# Substitutions in an antibody Fv against a CoA-binding domain-containing protein

The binder, an antibody Fv, covered a largely helical surface of a CoA-binding domain-containing protein. Two prolines, a methionine and a phenylalanine formed a hydrophobic patch there, flanked by an acidic helix face and short loops.

Target sequence: MSILVNKFSKIIVQGFTGKEGSFHSKKMISYGTPIIGGVTPGKGGKTHLGKPVFNTVEEAVKKLNANVSIIFVPPMFAYDAIIESIDSGIKIIVCITEGIPISDMLKIKNYINFKKK

Starting heavy-chain and light-chain sequences: VH: DVQLQESGPSLVKPSQTLSLTCSVTGDVHKIHSVSWIRKFPGNRLEYMGYVNYKGRTRYNPSLKSRISITRDTSKNQYYLDLNSVTTEDTATYYCANLELEYWGQGTLVTVSA VL: DIVLTQSPATLSVTPGNSVSLSCRASQSLSYYLHWYQQKSHESPRLLIKYADERESGIPSRFRGRGRGTRFRLSINSVETEDFGMYFCQQLQQFPATFGGGTKLEIK

Co-folded model of the target and the binder:
Amino acid sequence: MSILVNKFSKIIVQGFTGKEGSFHSKKMISYGTPIIGGVTPGKGGKTHLGKPVFNTVEEAVKKLNANVSIIFVPPMFAYDAIIESIDSGIKIIVCITEGIPISDMLKIKNYINFKKK
Amino acid sequence: DVQLQESGPSLVKPSQTLSLTCSVTGDVHKIHSVSWIRKFPGNRLEYMGYVNYKGRTRYNPSLKSRISITRDTSKNQYYLDLNSVTTEDTATYYCANLELEYWGQGTLVTVSA
Amino acid sequence: DIVLTQSPATLSVTPGNSVSLSCRASQSLSYYLHWYQQKSHESPRLLIKYADERESGIPSRFRGRGRGTRFRLSINSVETEDFGMYFCQQLQQFPATFGGGTKLEIK
């Protein structure tokens, strides 16, 4: 799968301080995946797994020049997390969250078509 | 620490619009998105919707045509409007952060002629 | 909408005894379920996140477990401050939904 993500990617994790975000980020960092920070609203300014935490994707893009986002937020919030990354200029979004409603994925697809030129 | 507090009228007549304000004080940087929840008599809780840090909203479909959630980021205030109320909208209304970790004290709103 | 069914509706217990509260979902939540306590005239208080993670400041006598459609909240050695309402809440699908609650009361 890693054709789109490589050692030069600048990767942030949305849902970084959550249970799944922490577990998988720790493993990815140990593997050498270039996780440079994370996003958990309300926890900006903290450090987690040795990486800076931001309140928003926009902040992470501005401060770290992030270009890839990995989504570990609960399914209920995955739609907004994906839209936030698109709006912040993230180039590649890897959605790990299971069980996202099909209707939300269709809305995301339509939003992407609306935004592209 | 962060505090959320609901304010608004405690009595609203049927067919009118219920308007509430959520004011955030203290560590306001901890709150980027606000949810509204209500508790009916009989202890039933209903999630109404939210507004996120970019102003995007999602509403419970049961309320979609009647509900509006807005914000004023310069005042750290969030607003709930519920149109065309009936006595079935009598409830205690809470604001909370999106993750439902920090809750306001709640305000009872009675809809009565 | 995902329906959460809590049982029993009322649970009478003598302080010092242990109890278990049930929450069942109409479809799989994986582990995306929270537990709240609400005492009279207070706001809901988050106890357990993501089925089994105690929120900061919550006593260790509270324990959540479950995955999929069946979840339980256990309270070991119930204390007098534990009486009140308990709600489960799902985060699998918008809108969030809550169970009907279990009232924990003194026997």
């Amino acid at each position: 799968m890693s054709i789109l993500v490589n050692k030069f990617s600048k990767i942030i994790v949305q849902g970084f301080t959550g249970k799944e975000g922490s577990f998988h980020s720790k493993k990815m960092i140990s593997y050498g995946t270039p996780i440079i920070g994370g996003v958990t609203p309300g926890k900006g300014g903290k450090t987690h797994l040795g990486k800076p935490v931001f309140n928003t994707v926009e902040e992470a893009v501005k401060k770290l020049n992030a270009n890839v986002s990995i989504i570990f937020v609960p399914p209920m919030f995955a739609y907004d997390a994906i839209i936030e990354s698109i709006d912040s200029g993230i180039k590649i979004i890897v959605c790990i969250t299971e069980g996202i409603p099909i209707s939300d994925m269709l809305k995301i697809k339509n939003y992407i078509n609306f935004k592209k030129k | 620490d962060v505090q959320l507090q609901e304010s608004g009228p405690s009595l609203v007549k049927p067919s009118q619009t219920l308007s509430l304000t959520c004011s955030v004080t203290g560590d306001v940087h901890k709150i980027h998105s606000v949810s509204w929840i209500r508790k009916f008599p009989g202890n039933r809780l209903e999630y109404m919707g939210y507004v996120n840090y970019k102003g995007r909203t999602r509403y419970n479909p049961s309320l979609k045509s009647r509900i509006s959630i807005t914000r004023d980021t310069s005042k750290n205030q969030y607003y709930l409007d519920l149109n065309s109320v009936t006595t079935e909208d009598t409830a205690t209304y809470y604001c909370a952060n999106l993750e439902l970790e920090y809750w306001g004290q709640g305000t009872l709103v009675t809809v009565s002629a | 909408d995902i329906v959460l069914t809590q049982s029993p509706a009322t649970l009478s217990v003598t302080p010092g005894n242990s109890v278990s509260l049930s929450c069942r979902a109409s479809q799989s939540l994986s582990y995306y379920l929270h537990w709240y306590q609400q005492k009279s005239h207070e706001s809901p208080r988050l106890l357990i996140k993501y089925a089994d993670e105690r929120e900061s400041g919550i006593p260790s006598r509270f324990r959540g477990r479950g995955r999929g459609t069946r979840f339980r909240l256990s309270i070991n050695s119930v204390e007098t401050e534990d009486f009140g309402m308990y709600f489960c809440q799902q985060l699998q699908q918008f809108p969030a939904t809550f169970g009907g609650g279990t009232k924990l009361e003194i026997k």

All structures and binding changes here were predicted by computation, and none was observed experimentally. Numbering runs sequentially along each chain rather than following an antibody scheme. Each variant was built on, and compared with, the running best, initially the starting design.

## Heavy-chain K to S at position 30 and R to H at position 58

K30 in CDR-H1 grazed the target's G42, while R58 in CDR-H2 formed a salt bridge with D104 but lay near the like-charged K107. Predicted binding stayed about the same, and neither substitution was kept. S30 made a backbone hydrogen bond with G42, and H58 lay against Y79 and hydrogen-bonded to D80, perhaps offsetting the lost bridge.

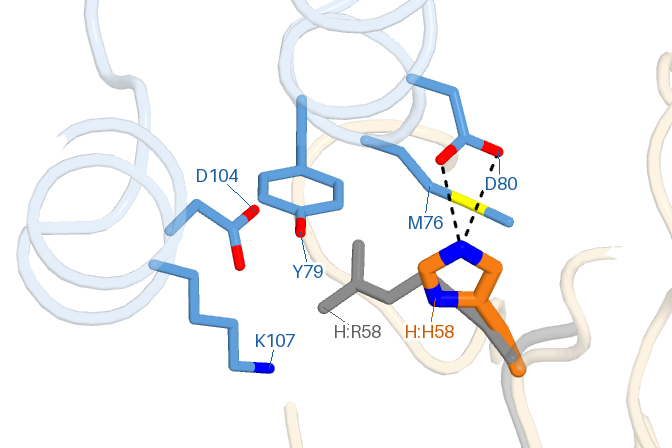
Heavy-chain R to H at position 58, with the old side chain gray, the new one orange, and target residues including D80 and D104 blue. Throughout, dashed lines are the polar contacts of just the one model drawn; some don't hold up in repeat predictions, and the text doesn't count them.

## Heavy-chain L to P at position 98 and light-chain Y to F at position 50

L98 in CDR-H3 rested on the target's F77, and Y50 in CDR-L2 on P74. The variant was predicted to bind about as well and was set aside. Both contacts survived, suggesting that neither the exact leucine shape nor the tyrosine hydroxyl was essential.

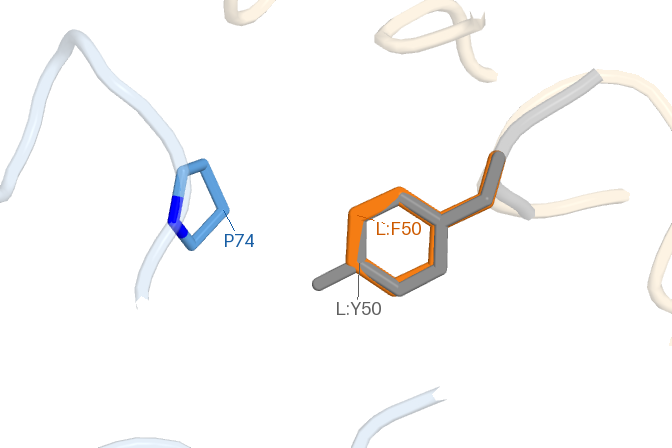
Light-chain Y to F at position 50, with target P74.

## Light-chain E to K at position 53 and F to K at position 94

E53 in CDR-L2 lay against the target's K19, and F94 in CDR-L3 against M76. This pair was predicted to bind worse and was dropped. K53 hydrogen-bonded to the backbone of T17, and K94 to that of M76, which it still touched. Positive charge near K19 or on the hydrophobic patch could have been responsible.

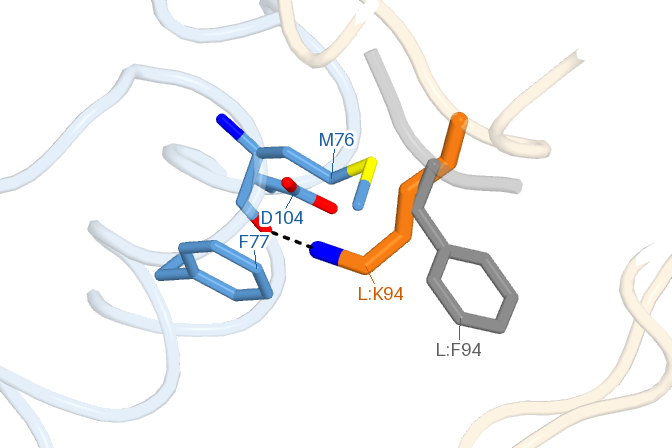
Light-chain F to K at position 94, with target M76, F77 and D104.

## Light-chain Y to L at position 32

Y32 in CDR-L1 covered the target's P74 and P75. With no appreciable change in predicted binding, the running best stood. Leucine reached both prolines, so an aliphatic side chain apparently sufficed.

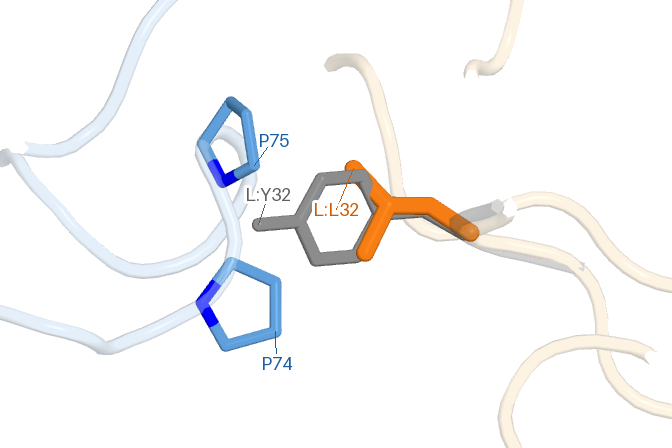
Light-chain Y to L at position 32, with target P74 and P75.

## Heavy-chain Y to E at position 50 and Y to T at position 53

In CDR-H2, Y50 hydrogen-bonded to the target's D80, while Y53 touched T56 and hydrogen-bonded to E84. The model predicted worse binding, and the variant was discarded. E50 placed negative charge beside D80, T53 only brushed E84, and heavy-chain R58 lost its salt bridge. Repulsion and lost packing may both have contributed.

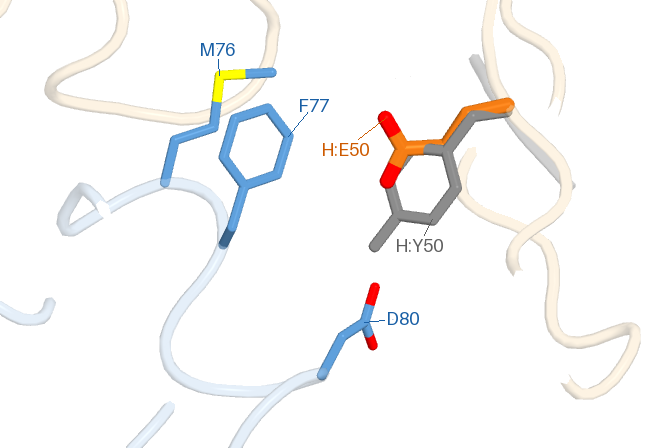
Heavy-chain Y to E at position 50, with target M76, F77 and D80.

## Heavy-chain N to E at position 52 and L to F at position 98

N52 in CDR-H2 made marginal contact with the target's D80, and L98 touched F77. Binding was predicted to be similar, so neither was retained. F98 spanned F77 and D80, while E52 brought like charge near D80, which heavy-chain Y50 no longer contacted. Gains and losses may have cancelled.

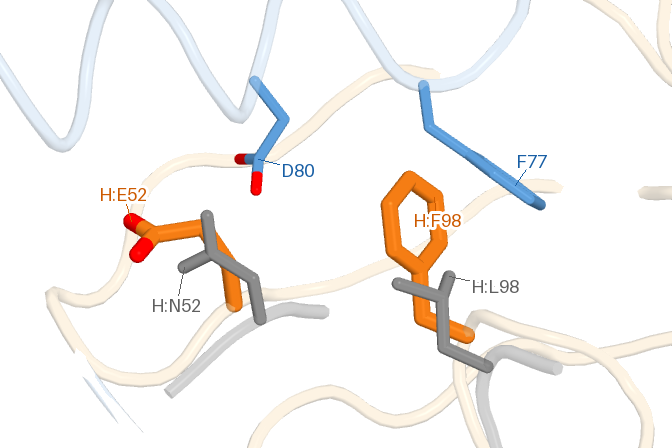
Heavy-chain N to E at position 52 and L to F at position 98, with target F77 and D80.

## Light-chain Y to F at position 32 and L to V at position 91

Y32 covered the target's P74 and P75; L91 in CDR-L3 touched F77 and made a backbone hydrogen bond with M76. Predicted binding hardly moved, and the running best remained. F32 held only P75, and V91 merely skimmed P75 and M76. Light-chain Q93 reached P101, but the contacts did not clearly explain this tolerance.

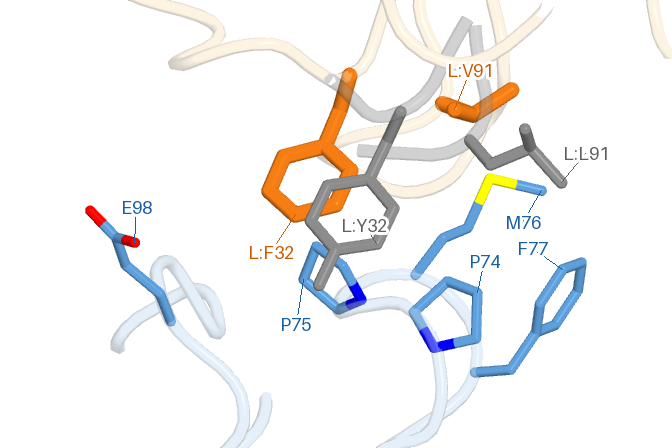
Light-chain Y to F at position 32 and L to V at position 91, with target residues including P74, P75, M76 and F77.

## Heavy-chain R to D at position 58 and light-chain F to D at position 94

R58 had paired with the target's D104, and F94 had rested on M76. The variant was predicted to bind worse and went no further. D58 found no stable partner, and D94 scarcely reached M76. Short carboxylates probably suited neither the acidic surface nor the methionine.

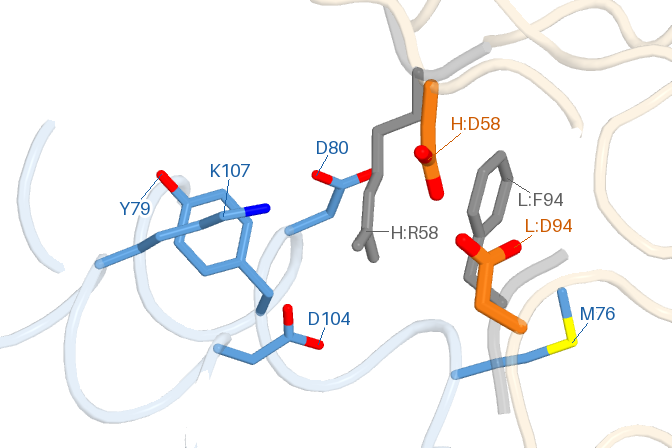
Heavy-chain R to D at position 58 and light-chain F to D at position 94, with target residues including M76, D80 and D104.

## Heavy-chain Y to S at position 53

Y53 lay across the target's T56 and E84, hydrogen-bonding to the latter. Serine left predicted binding about level and was not adopted. It only grazed T56, but heavy-chain N52 gained a hydrogen bond to D80. The ring thus seemed dispensable, making E50 the likelier cause of the earlier loss.

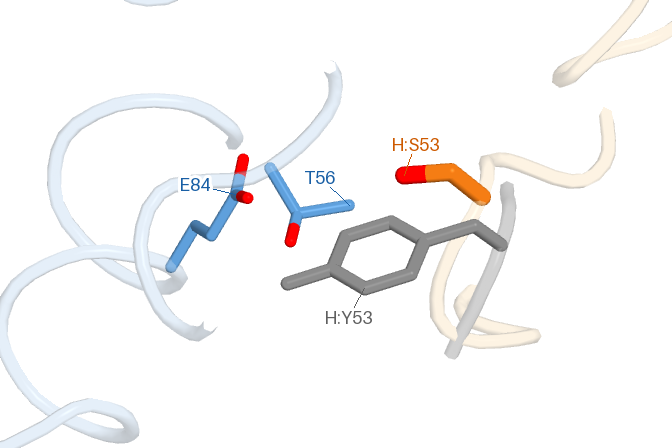
Heavy-chain Y to S at position 53, with target T56 and E84.

## Light-chain Y to I at position 32 and Q to F at position 92

Y32 touched the target's P74 and P75, while Q92 in CDR-L3 touched P75 and hydrogen-bonded to the backbones of M76 and G99. The prediction was essentially unchanged, and the pair was left behind. I32 kept P74, and F92 kept P75 and the M76 bond, which uses main-chain atoms and so could survive the swap.

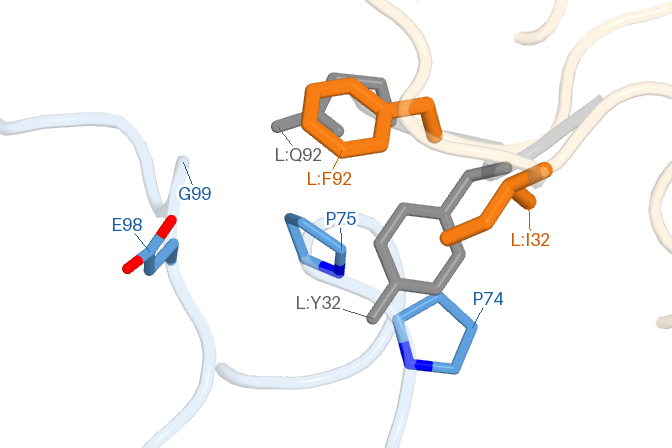
Light-chain Y to I at position 32 and Q to F at position 92, with target P74, P75, E98 and G99.

## Heavy-chain H to Y at position 32

H32 in CDR-H1 leaned against the target's N55. Tyrosine was predicted to bind no better or worse and was not kept. It reached P41 and T56 and hydrogen-bonded to N55, yet these extra contacts brought no evident benefit.

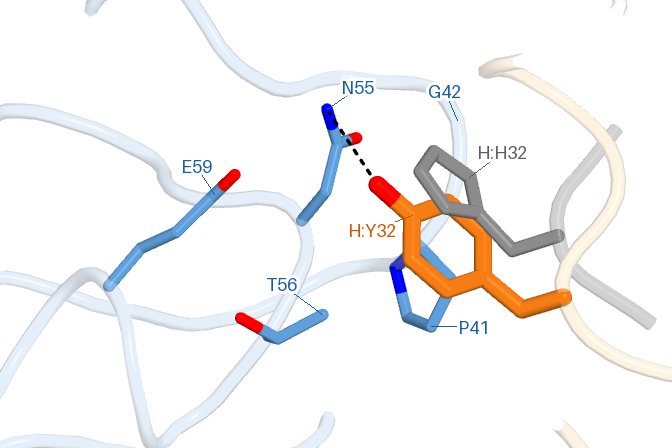
Heavy-chain H to Y at position 32, with target residues including P41, N55 and T56.

## Heavy-chain L to K at position 98

L98 contacted the target's F77. This variant was predicted to bind better and became the running best. K98 preserved that contact and added a salt bridge with D80, whose hydrogen bond passed from heavy-chain Y50 to N52. Lysine probably succeeded by combining a hydrocarbon stem with a charge that leucine, proline and phenylalanine lacked.

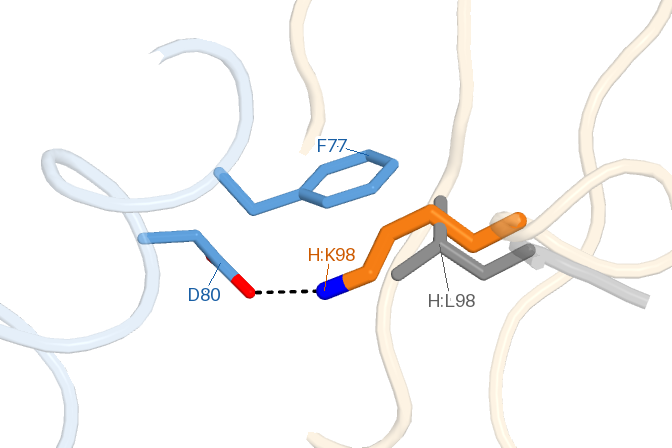
Heavy-chain L to K at position 98, with target F77 and D80.

## Heavy-chain R to K at position 58 and light-chain F to P at position 94

R58 bridged to the target's D104, and F94 lay on M76. Worse binding was predicted, so the running best stood. K58 kept the bridge and P94 touched M76 and P101, but light-chain Q92 lost its backbone hydrogen bond with M76. Proline may have distorted CDR-L3, although its effect was not isolated.

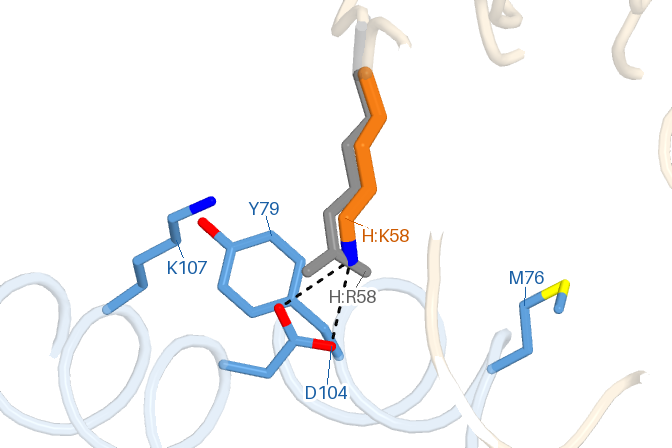
Heavy-chain R to K at position 58, with target M76, Y79, D104 and K107.

## Heavy-chain H to S at position 29 and H to P at position 32

In CDR-H1, H29 brushed the target's G42, and H32 touched N55. The pair was predicted to bind better and joined K98 in the running best. S29 hydrogen-bonded through its backbone to N55, and P32 settled against P41 and T56. Heavy-chain K30 also closed onto G42, and Y53 onto E58. The smaller residues perhaps let the loop sit closer, but neither could be credited alone.

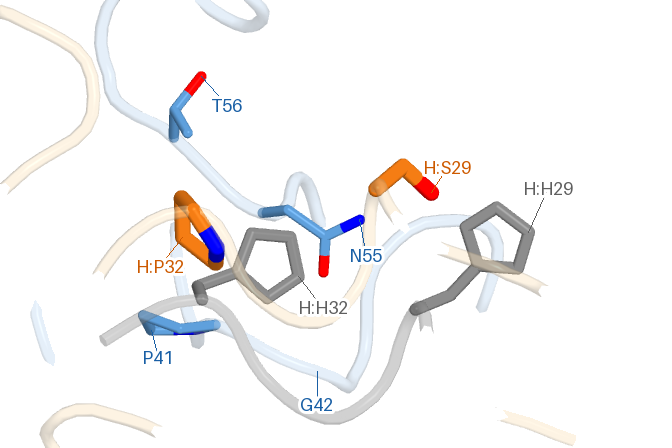
Heavy-chain H to S at position 29 and H to P at position 32, with target P41, G42, N55 and T56.

## Light-chain Y to L at position 32, on the updated background

Y32 still covered the target's P74 and P75. Predicted binding again held steady, and the substitution was not taken forward. Leucine retained both contacts, apparently indifferent to the heavy-chain changes.

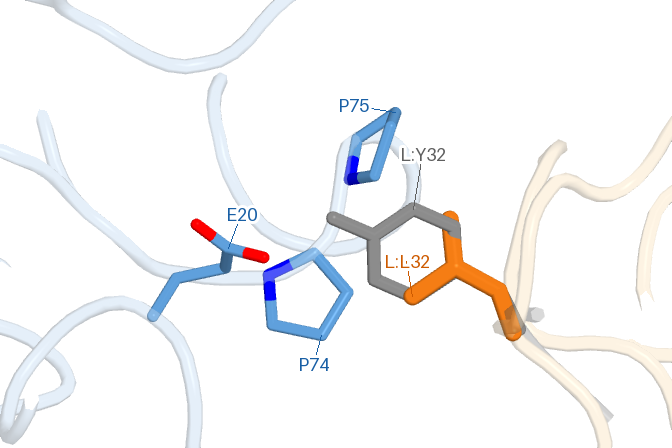
Light-chain Y to L at position 32, with target E20, P74 and P75.

## Heavy-chain R to Q at position 56 and light-chain A to W at position 96

R56 in CDR-H2 lay against the target's I83, formed a salt bridge with D87 and hydrogen-bonded to Y111, with K115 nearby. A96 in CDR-L3 touched M76. The variant was predicted to bind far worse and was rejected. The model could not place the antibody reliably, so no new contacts could be read. Losing the bridge, crowding M76 with tryptophan, or both might explain it.

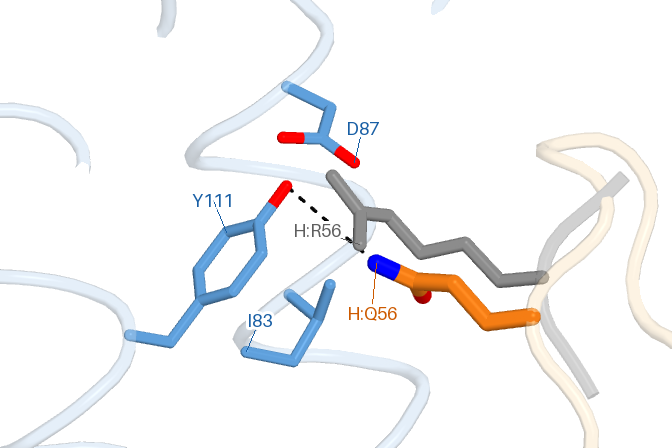
Heavy-chain R to Q at position 56, with target I83, D87 and Y111.

## Light-chain Y to L at position 32 and F to W at position 94

Y32 lay on the target's P74 and P75, while F94 now only skimmed M76. Predicted binding was better, and both substitutions entered the running best. L32 touched P75, and W94 restored packing against M76. Heavy-chain Y50 gained contact with F77 and R58 hydrogen-bonded to the M76 backbone, though some neighboring contacts were lost. Since L32 alone had made no difference on this background, the larger ring probably supplied the gain.

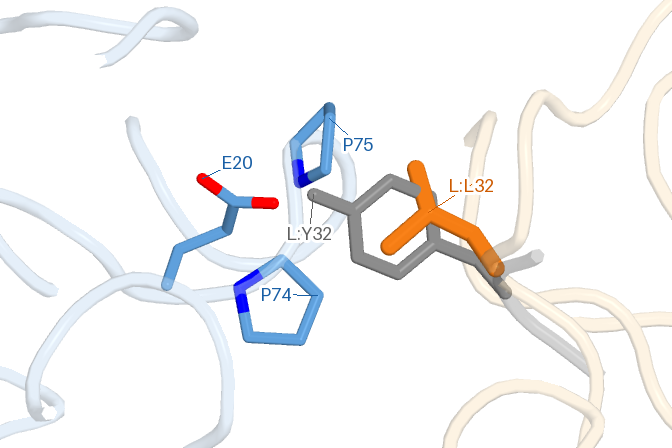
Light-chain Y to L at position 32, with target E20, P74 and P75.

## What this target wants from a binder

That last variant was the overall best, predicted to bind far better than the start, with a confidently modelled interface. It carried heavy-chain S29, P32 and K98 and light-chain L32 and W94.

Final sequences: VH: DVQLQESGPSLVKPSQTLSLTCSVTGDVSKIPSVSWIRKFPGNRLEYMGYVNYKGRTRYNPSLKSRISITRDTSKNQYYLDLNSVTTEDTATYYCANKELEYWGQGTLVTVSA VL: DIVLTQSPATLSVTPGNSVSLSCRASQSLSYLLHWYQQKSHESPRLLIKYADERESGIPSRFRGRGRGTRFRLSINSVETEDFGMYFCQQLQQWPATFGGGTKLEIK

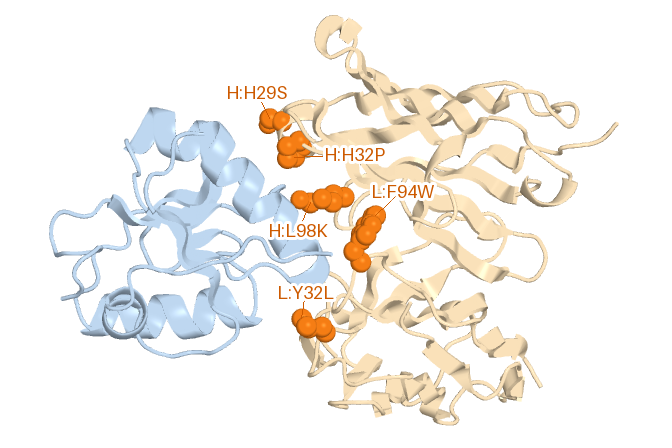
The whole final complex, with the target pale blue, the binder pale orange, and side chains that differ from the start as orange spheres.

The predictions favored hydrophobic cover for the target's P74 to F77 patch. Around M76, that meant a large aromatic at light-chain 94, a backbone hydrogen bond from CDR-L3, and possibly a small residue at light-chain 96. Light-chain 32 accepted several hydrophobic side chains.

Along the acidic face, they favored long, positive side chains: heavy-chain K98 spanning the target's F77 and D80, with heavy-chain K54 facing E58 and R56 facing D87 retained from the start. The bridge to D104 appeared dispensable. At the edges, compact residues at heavy-chain 29 and 32 together suited the target's P41, N55 and T56, while light-chain D52 paired with K19.

The predictions argued against acid at heavy-chain 50 or 58, charge or proline at light-chain 94, lysine at light-chain 53, and combining the loss of heavy-chain R56 with bulk at light-chain 96. Each of these warnings came from paired substitutions, so individual blame remained uncertain.